# Notebook: a nanobody against a PqqD family peptide modification chaperone from an Actinomycetota bacterium

Target sequence: MRIRSSGVTWREVDGEIVALNLESSSYFATNATGARLWAPLVAGCERADLIELLVATYGIATSTAASDVDRFLGSLRSNGLLDD

Starting nanobody, numbered sequentially along the chain: QVQLQESGGGLVQAGGSLRLSCAASGRTGSIVMMGWYRQAPGKERELVATIVLGDLEIYADSVRGRFTIARDNAKNTVYLQMNSLNPEDTAVYYCNAGRRGSDWGDVPQYWGQGTQVTVSS

In silico complex, binder last:
Amino acid sequence: MRIRSSGVTWREVDGEIVALNLESSSYFATNATGARLWAPLVAGCERADLIELLVATYGIATSTAASDVDRFLGSLRSNGLLDD
Amino acid sequence: QVQLQESGGGLVQAGGSLRLSCAASGRTGSIVMMGWYRQAPGKERELVATIVLGDLEIYADSVRGRFTIARDNAKNTVYLQMNSLNPEDTAVYYCNAGRRGSDWGDVPQYWGQGTQVTVSS
Repeated sequence: MRIRSSGVTWREVDGEIVALNLESSSYFATNATGARLWAPLVAGCERADLIELLVATYGIATSTAASDVDRFLGSLRSNGLLDD
Repeated sequence: QVQLQESGGGLVQAGGSLRLSCAASGRTGSIVMMGWYRQAPGKERELVATIVLGDLEIYADSVRGRFTIARDNAKNTVYLQMNSLNPEDTAVYYCNAGRRGSDWGDVPQYWGQGTQVTVSS
């Protein structure tokens, strides 16, 4: 899985991401947690990598991290930002 | 709610210049981008230029080098300087703005009513 390499542009400011899908003209923003997930997705990663990152970073239960990751990935897909 | 008011459109000869303005009012405190889209008769609306967080400028290929977007955050106003205009730039130009939501997700977008730009040969 990765953030699309074409048709998407984004910027990080103050620890948050704002992204534009150039094809749909839709905008997407993250909070600080979403920005932490964004960098691995730019490089390409698996769902499990993101879950492990949230557990390691925030000390939350794996089931909570999985729910948050799935909600985040679902939001990226609905905005056309994810290439998987 | 964000209200957007465009101005500066009009008729101009090919090779000429125009400057569009768009002022935002209402709940402007979380605007994370402002931009310009255009729609020519019989065509779909397309991005012209957008500015994200005050310093990331994104241009359509057809206008790069001719148009410049700038934002005055103090006035919640975005400008589009359009130089070297040609008849293919003729369209209704719409301002838009997006406010950051409560968490991650879609950025709700608001639109102006549009201003006509007509470039004669």

Structures and binding effects alike are computed, read from a structure prediction model's assessment of the interface, and none has been measured.

## 1. Aspartate 103 to glutamate

The parent is the starting nanobody. Its Asp103, in CDR3, hydrogen-bonds to the target's Asn31 and forms a salt bridge with the target's Arg71. Carrying aspartate 103 to glutamate, the complex is predicted to be about as stable as the parent's, which is kept. Glu103 holds the salt bridge to Arg71 but loses the hydrogen bond to Asn31. Keeping the negative charge near Arg71 probably offsets that loss.

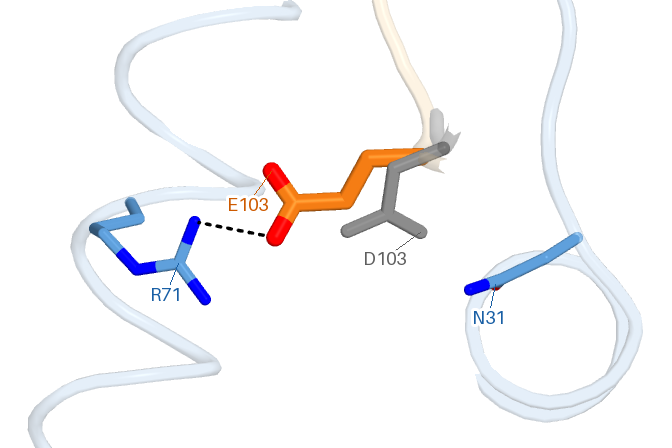
Aspartate 103 to glutamate, with the old side chain in gray, the new one in orange and the target's Asn31 and Arg71 in blue. In every panel, a dashed line is a polar contact in that particular model; a bond that most other predictions lack is treated as absent in the text.

## 2. Valine 52 to phenylalanine

Val52 sits in CDR2, against the target's Val18. Quick pass on valine 52 to phenylalanine: it is predicted to hurt binding, and the parent stays. The model gives no reliable placement for Phe52, so its contacts cannot be read. A likely reason is size: the ring is much larger than the valine side chain it replaces.

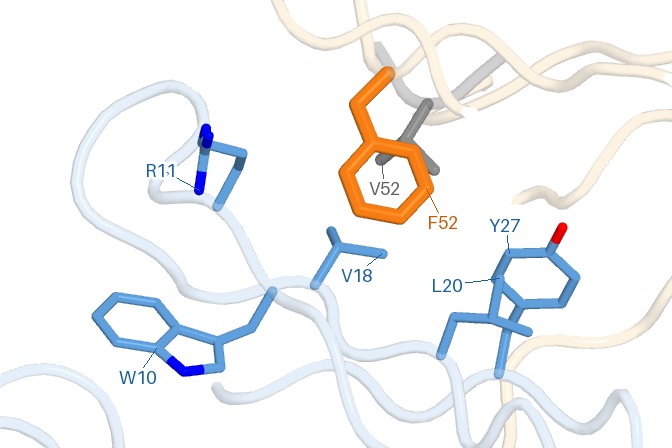
Valine 52 to phenylalanine, near the target's Trp10, Arg11, Val18, Leu20 and Tyr27.

## 3. Glycine 105 to tryptophan, aspartate 106 to asparagine

This mutant carries two neighboring CDR3 replacements. In the parent, Gly105 shares a backbone-to-backbone hydrogen bond with the target's Ala29, and Asp106 hydrogen-bonds to the target's Asn79. The predicted binding outcome for the pair, measured against the parent, is a heavy loss, so the parent stays. Neither new residue has a trustworthy position. Tryptophan's bulk where glycine had no side chain may be to blame, but this mutant cannot separate the two replacements.

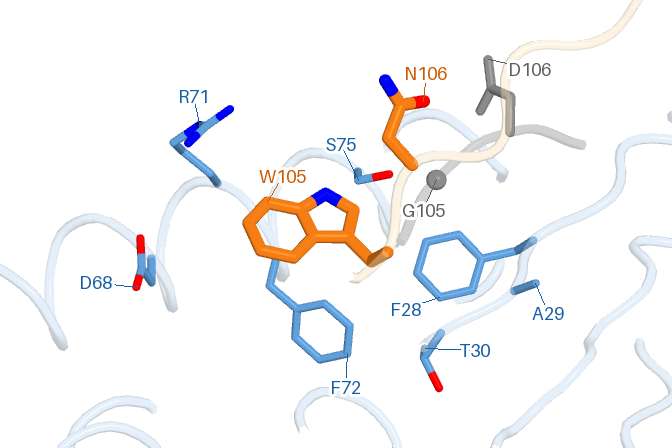
Glycine 105 to tryptophan with aspartate 106 to asparagine, near the target's Phe28, Ala29, Thr30, Asp68, Arg71, Phe72 and Ser75.

## 4. Methionine 33 to lysine

Met33, in CDR1, lies against the ring of the target's Tyr27. When introduced into this binder, methionine 33 to lysine is predicted to impair binding severely, and the parent is retained. Lys33 has no dependable modelled position. The probable problem is charge: lysine puts a positive group where a nonpolar side chain had rested against an aromatic one.

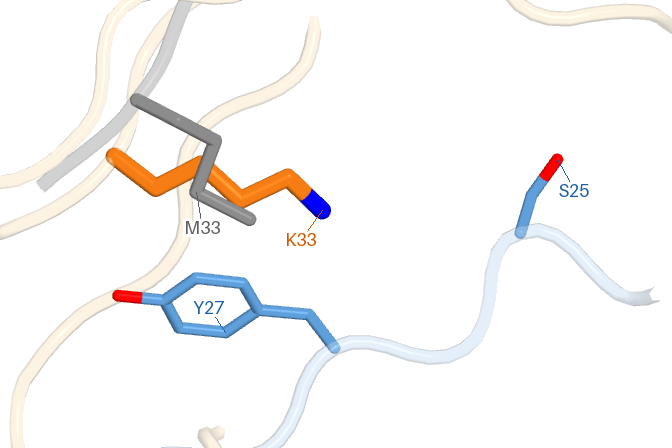
Methionine 33 to lysine, near the target's Ser25 and Tyr27.

## 5. Leucine 53 to glycine

Leu53, in CDR2, makes nonpolar contact with the target's Val13 and Val18. Here leucine 53 to glycine is examined. Binding is predicted to be essentially unaffected by it, and the parent stays. Gly53 keeps only a faint contact with Val13, while the binder's Trp104 gains contact with the target's Asn31. That new contact may compensate, though the contacts alone do not settle why so large a trim costs so little.

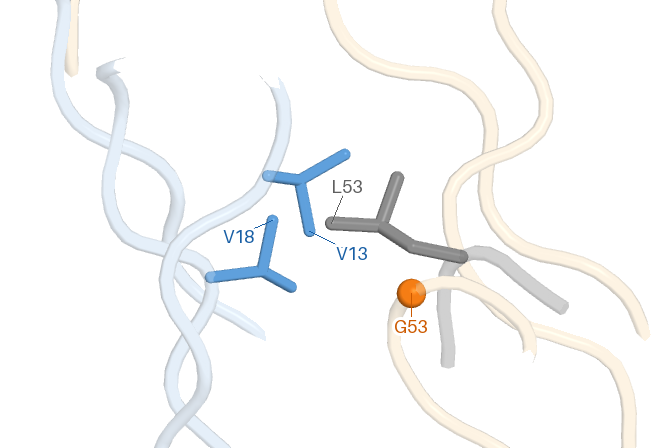
Leucine 53 to glycine, near the target's Val13 and Val18.

## 6. Isoleucine 58 to valine, tryptophan 104 to tyrosine

Ile58, in CDR2, touches the target's Thr9. Trp104, in CDR3, covers the target's Phe28, Thr30, Thr33, Arg71 and Phe72. In the event of both replacements, affinity for the target is predicted to increase, and this mutant becomes the parent.

Val58 now meets the target's Leu20. Tyr104 keeps most of the tryptophan's contacts, gives up Thr33 and adds Asn31 and Ser75. The binder's Leu56 also reaches the target's Trp10, while hydrogen bonds from Tyr37 to the target's Tyr27 and from Asp106 to Asn79 disappear. Tyrosine, both aromatic and polar, plausibly suits this mixed surface, but the gain cannot be divided between the two replacements.

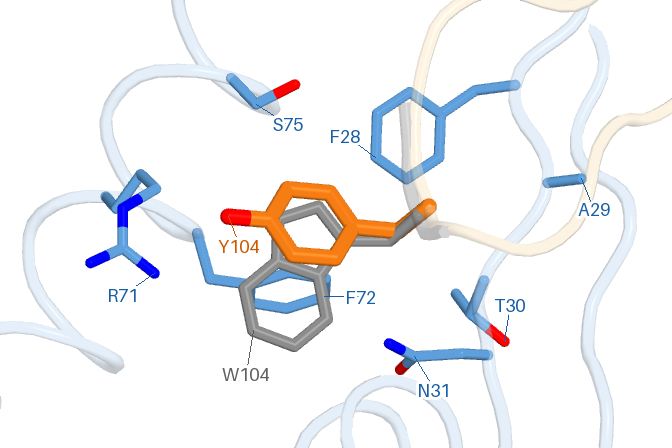
Tryptophan 104 to tyrosine, near the target's Phe28, Ala29, Thr30, Asn31, Arg71, Phe72 and Ser75.

## 7. Valine 107 to proline

Val107, in CDR3, forms a backbone-to-backbone hydrogen bond with the target's Tyr27 and rests against Tyr27, Phe28 and Ala29. Carrying valine 107 to proline, the complex is predicted to be less stable than the parent's, which stays.

The binder shifts on the target. Pro107 still touches Tyr27 and Ala29, but the backbone hydrogen bond is gone, as are Val32's contact with the target's Val18, Thr50's hydrogen bond to Tyr27 and Leu56's contact with Trp10. New backbone hydrogen bonds from Leu47 to the target's Ser25 and from Arg99 to Tyr27, plus contact between Tyr104 and the target's Thr33, do not make up the difference. Proline has no backbone N–H to offer, which may be why the pairing fails.

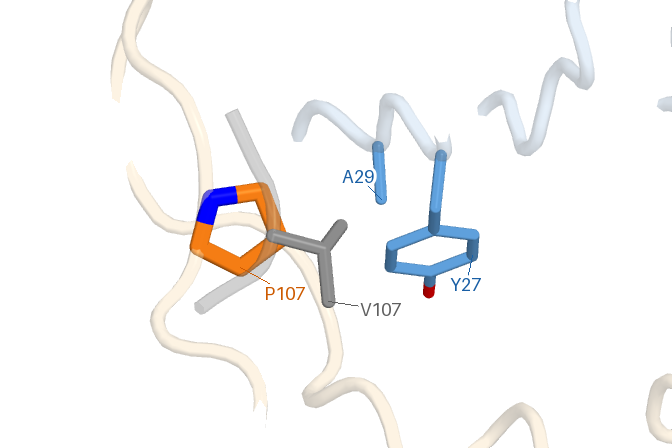
Valine 107 to proline, with the old binder laid onto the new pose, near the target's Tyr27 and Ala29.

## 8. Tyrosine 104 to aspartate, valine 107 to glycine

Both replacements are in CDR3. Tyr104 covers the target's Phe28, Thr30, Asn31, Arg71, Phe72 and Ser75; Val107 pairs with Tyr27 through its backbone and touches Tyr27, Phe28 and Ala29. Quick pass on the pair: it is predicted to hurt binding badly, and the parent stays. Neither new side chain can be placed with confidence. Together they remove an aromatic ring and a nonpolar side chain, a plausible cause, though their shares are unknown.

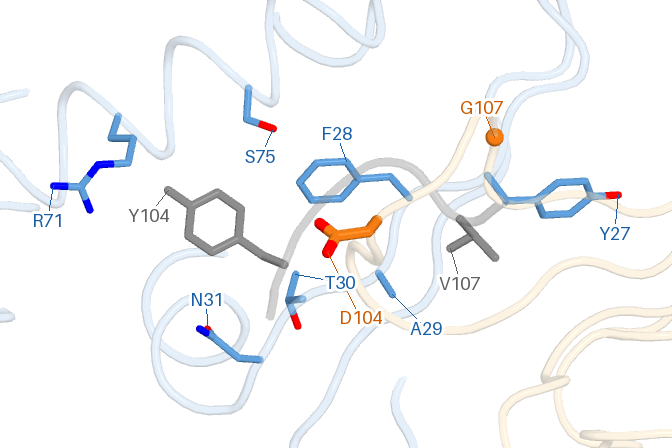
Tyrosine 104 to aspartate with valine 107 to glycine, laid onto the earlier design's pose, near the target's Tyr27, Phe28, Ala29, Thr30, Asn31, Arg71 and Ser75.

## 9. Aspartate 106 to proline

In the current parent, CDR3's Asp106 has only slight contact with the target's Ser26, Tyr27, Phe28 and Asn79. The predicted binding outcome for aspartate 106 to proline, with the parent as reference, is a gain, and the mutant is carried forward. Pro106 settles against Phe28. A nonpolar side chain probably suits that aromatic neighbor better than a charged one.

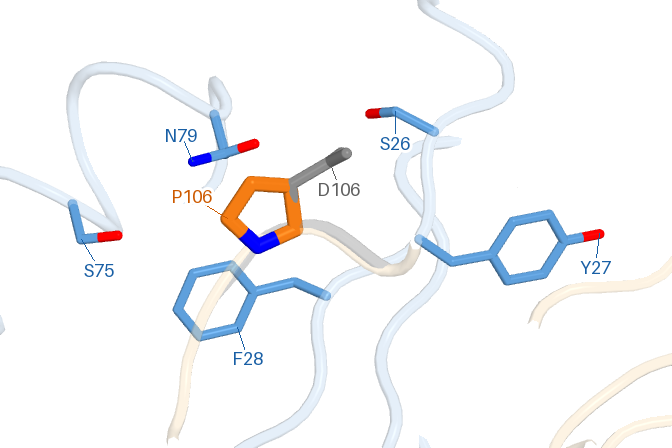
Aspartate 106 to proline, near the target's Ser26, Tyr27, Phe28, Ser75 and Asn79.

## 10. Glycine 105 to phenylalanine

Gly105 still holds its backbone-to-backbone hydrogen bond with the target's Ala29. When introduced into this binder, glycine 105 to phenylalanine is predicted to impair binding severely, so the parent stays. Phe105 has no reliable modelled placement. The likeliest reason is that a large side chain does not fit where the backbone runs this close to the target.

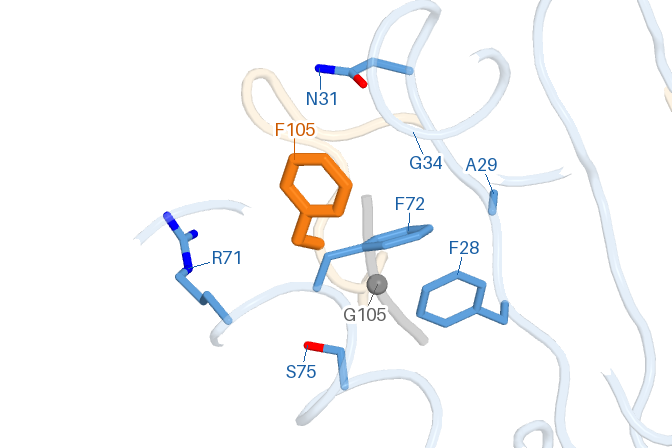
Glycine 105 to phenylalanine, near the target's Phe28, Ala29, Asn31, Gly34, Arg71, Phe72 and Ser75.

## 11. Tyrosine 104 to isoleucine

Here tyrosine 104 to isoleucine is examined, alone. The tyrosine touches the target's Phe28, Thr30, Asn31, Arg71, Phe72 and Ser75. Binding is predicted to be greatly diminished by the replacement, and the parent is kept. Ile104 still meets Phe28, Thr30, Asn31 and Phe72, but loses Arg71 and Ser75, and the binder's Asp103 loses its hydrogen bond to Asn31. Isoleucine is nonpolar yet lacks both ring and hydroxyl, so greasiness alone is probably not enough here.

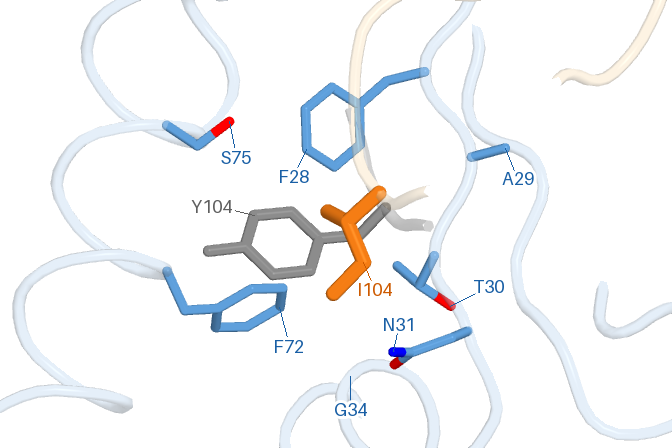
Tyrosine 104 to isoleucine, near the target's Phe28, Ala29, Thr30, Asn31, Gly34, Phe72 and Ser75.

## 12. Leucine 56 to proline, valine 107 to serine

Leu56, in CDR2, lies against the target's Arg11. Val107 pairs with Tyr27 by backbone and touches Tyr27, Phe28 and Ala29. In the event of both replacements, affinity is predicted to decrease, and the parent stays.

Pro56 has no lasting contact, and Ser107 only grazes Tyr27 and Ala29. Thr50 loses its hydrogen bond and its contact with Tyr27, and Val58 loses Leu20. Gains appear elsewhere: Glu57 hydrogen-bonds to the target's Thr9, Arg99's backbone to Tyr27, and Tyr104 touches Thr33. Lost nonpolar contact at both positions is a reasonable explanation, but the two are not separated.

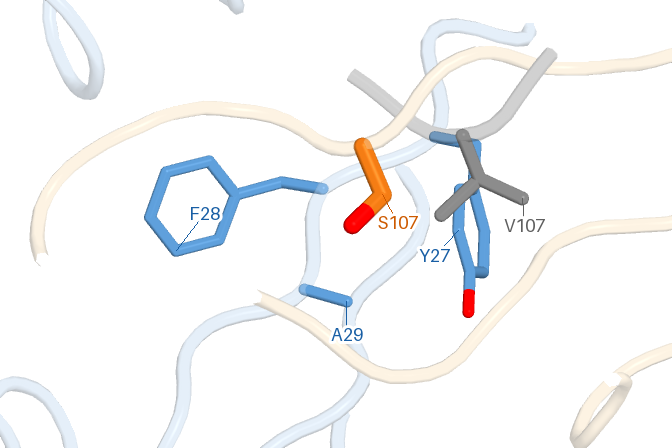
Valine 107 to serine, near the target's Tyr27, Phe28 and Ala29.

## 13. Methionine 33 to valine

CDR1's Met33 rests against the target's Tyr27. Carrying methionine 33 to valine, the complex is predicted to be more stable than the parent's, and the mutant becomes the new parent. Val33 touches the same Tyr27. The nonpolar character is preserved, but the listed contacts do not show where the improvement comes from.

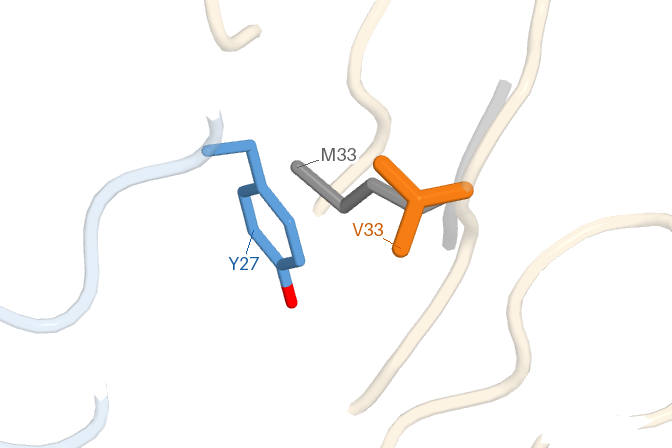
Methionine 33 to valine, near the target's Tyr27.

## 14. Glycine 54 to tyrosine

Gly54, in CDR2, has no lasting contact with the target. Quick pass on glycine 54 to tyrosine: it is predicted to help binding, and the mutant is carried forward. Tyr54 makes no lasting contact either. The one visible change is next door, where the binder's Leu53 now touches the target's Glu16. Any benefit may be indirect; the contacts do not explain it further.

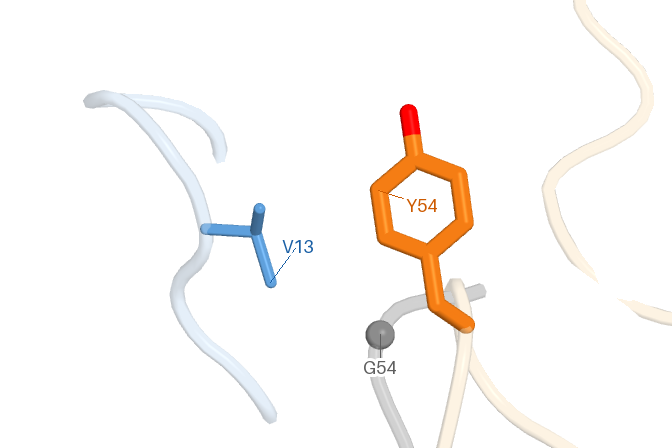
Glycine 54 to tyrosine, near the target's Val13.

## 15. Valine 32 to lysine

Val32, in CDR1, lies against the target's Val18. The predicted binding outcome for valine 32 to lysine, compared with the parent, is a severe loss, and the parent stays. Lys32 only brushes the target's Asp14 and Val18, and Tyr104 loses contact with Phe28. A charged side chain is probably a poor substitute for valine's nonpolar contact with Val18.

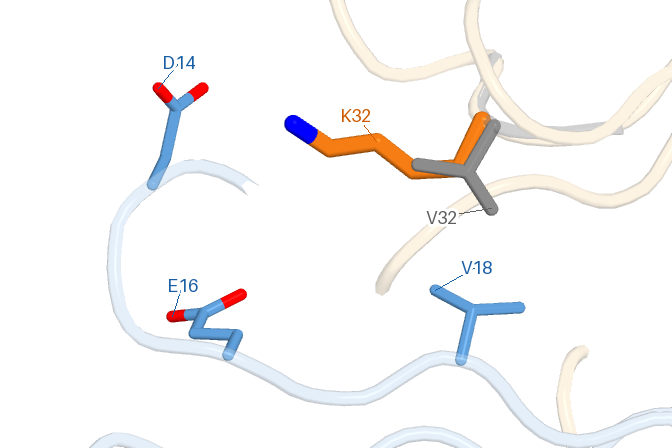
Valine 32 to lysine, near the target's Asp14, Glu16 and Val18.

## 16. Valine 107 to leucine

Val107 still combines its backbone hydrogen bond to Tyr27 with contact to Tyr27, Phe28 and Ala29. When introduced into this binder, valine 107 to leucine is predicted to impair binding, so the parent stays. Leu107 keeps every one of those contacts. The losses lie elsewhere: Val32 from Val18, Thr50's hydrogen bond to Tyr27, and Leu53 from Arg11. Asn96 gains a hydrogen bond and contact with Tyr27. Leucine's extra size may disturb the surrounding fit.

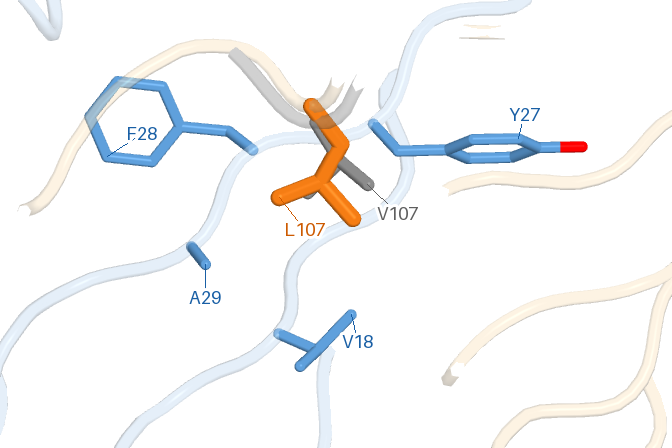
Valine 107 to leucine, near the target's Val18, Tyr27, Phe28 and Ala29.

## 17. Leucine 56 to phenylalanine

Here leucine 56 to phenylalanine is examined. In the parent, this CDR2 leucine touches the target's Trp10 and Arg11. Binding is predicted to be diminished by the replacement, and the parent is kept. Phe56 retains both contacts, but neighboring Leu53 loses Arg11, Glu16 and Val18. The bulkier ring may crowd out that neighbor.

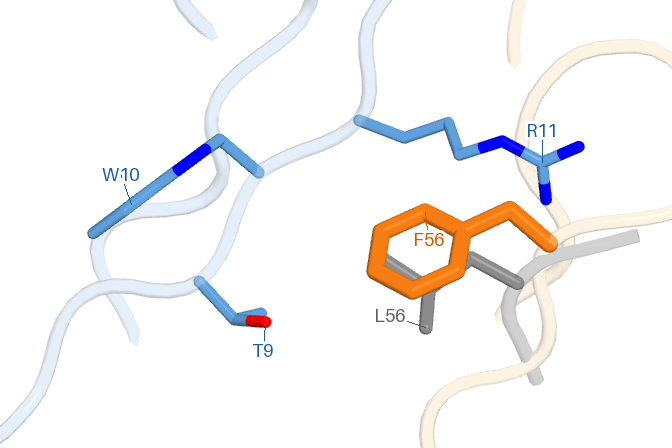
Leucine 56 to phenylalanine, near the target's Thr9, Trp10 and Arg11.

## 18. Aspartate 103 to proline

Asp103, in CDR3, hydrogen-bonds to the target's Asn31 in this parent. In the event of aspartate 103 to proline, affinity is predicted to fall sharply, and the parent stays. Pro103 forms a backbone-to-backbone hydrogen bond with Asn31, but Tyr104 loses Phe28 and Asn31, and Leu53 loses Glu16. Losing the acidic side chain is a plausible cause.

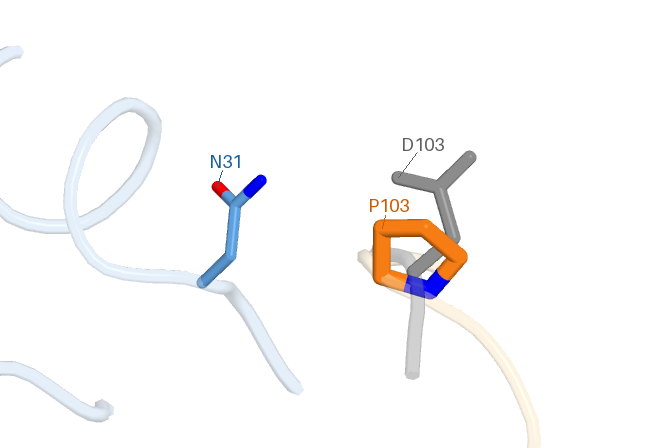
Aspartate 103 to proline, near the target's Asn31.

## 19. Valine 32 to lysine, valine 52 to leucine

In the parent, Val32 of CDR1 and Val52 of CDR2 both rest against the target's Val18. Carrying both replacements, the complex is predicted to be less stable than the parent's, which is retained.

Lys32 now forms a salt bridge with the target's Glu16, and Leu52 touches Thr9, Trp10, Leu20 and Tyr27. Val58 trades Leu20 for Thr9, and Leu56 loses Trp10. Both original contacts with Val18 are gone, which may outweigh the gains; the separate contributions remain unknown.

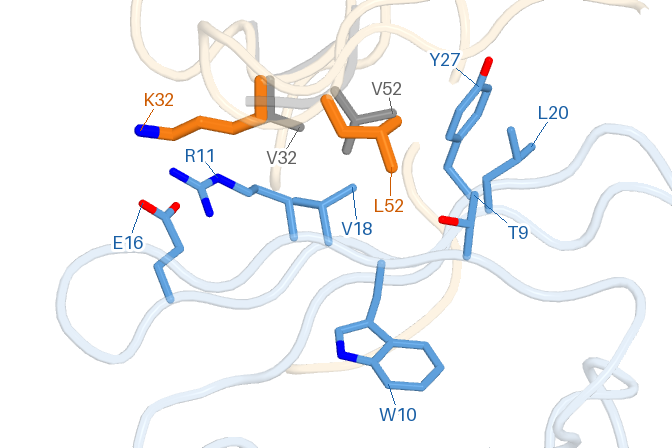
Valine 32 to lysine with valine 52 to leucine, near the target's Thr9, Trp10, Arg11, Glu16, Val18, Leu20 and Tyr27.

## The best design

The best design is the mutant from entry 14, predicted to bind far better than the starting nanobody. It combines valine 33, tyrosine 54, valine 58, tyrosine 104 and proline 106.

Final nanobody sequence: QVQLQESGGGLVQAGGSLRLSCAASGRTGSIVVMGWYRQAPGKERELVATIVLYDLEVYADSVRGRFTIARDNAKNTVYLQMNSLNPEDTAVYYCNAGRRGSDYGPVPQYWGQGTQVTVSS

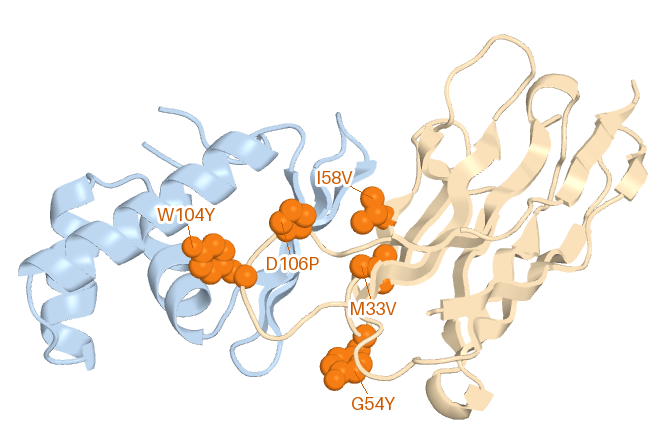
The whole final complex, with the target in pale blue, the binder in pale orange and the side chains that differ from the start as orange spheres.

## What this target wants from a binder

The predictions favor a CDR3 that follows the target's strand closely. Position 104 wants an aromatic side chain, with tyrosine the best seen; isoleucine fails alone, and aspartate fails in a pair. Position 105 should stay glycine, since both large aromatic replacements are predicted to be very costly, one of them in a pair. Position 106 favors nonpolar proline beside the target's Phe28. Position 107 favors valine: proline and leucine each lose alone, while glycine and serine lose only in pairs. Position 103 favors an acid, with glutamate matching aspartate in the starting design and proline doing badly later.

In CDR1, positions 32 and 33 favor small nonpolar side chains facing the target's Val18 and Tyr27; lysine is best avoided at both. In CDR2, valine suits position 52, where phenylalanine loses alone and leucine loses in a pair. Leucine suits position 56, where phenylalanine loses alone and proline in a pair. Position 53 tolerates glycine in the starting design, but that was not retested later. Tyrosine at 54 helps for reasons the contacts leave unclear, and valine at 58 is supported only alongside tyrosine 104.

The salt bridges from the binder's Asp55 to the target's Arg11 and from Arg100 to Glu16 persist in the final model. Neither binder residue was varied, so keeping them is a cautious choice rather than a tested lesson.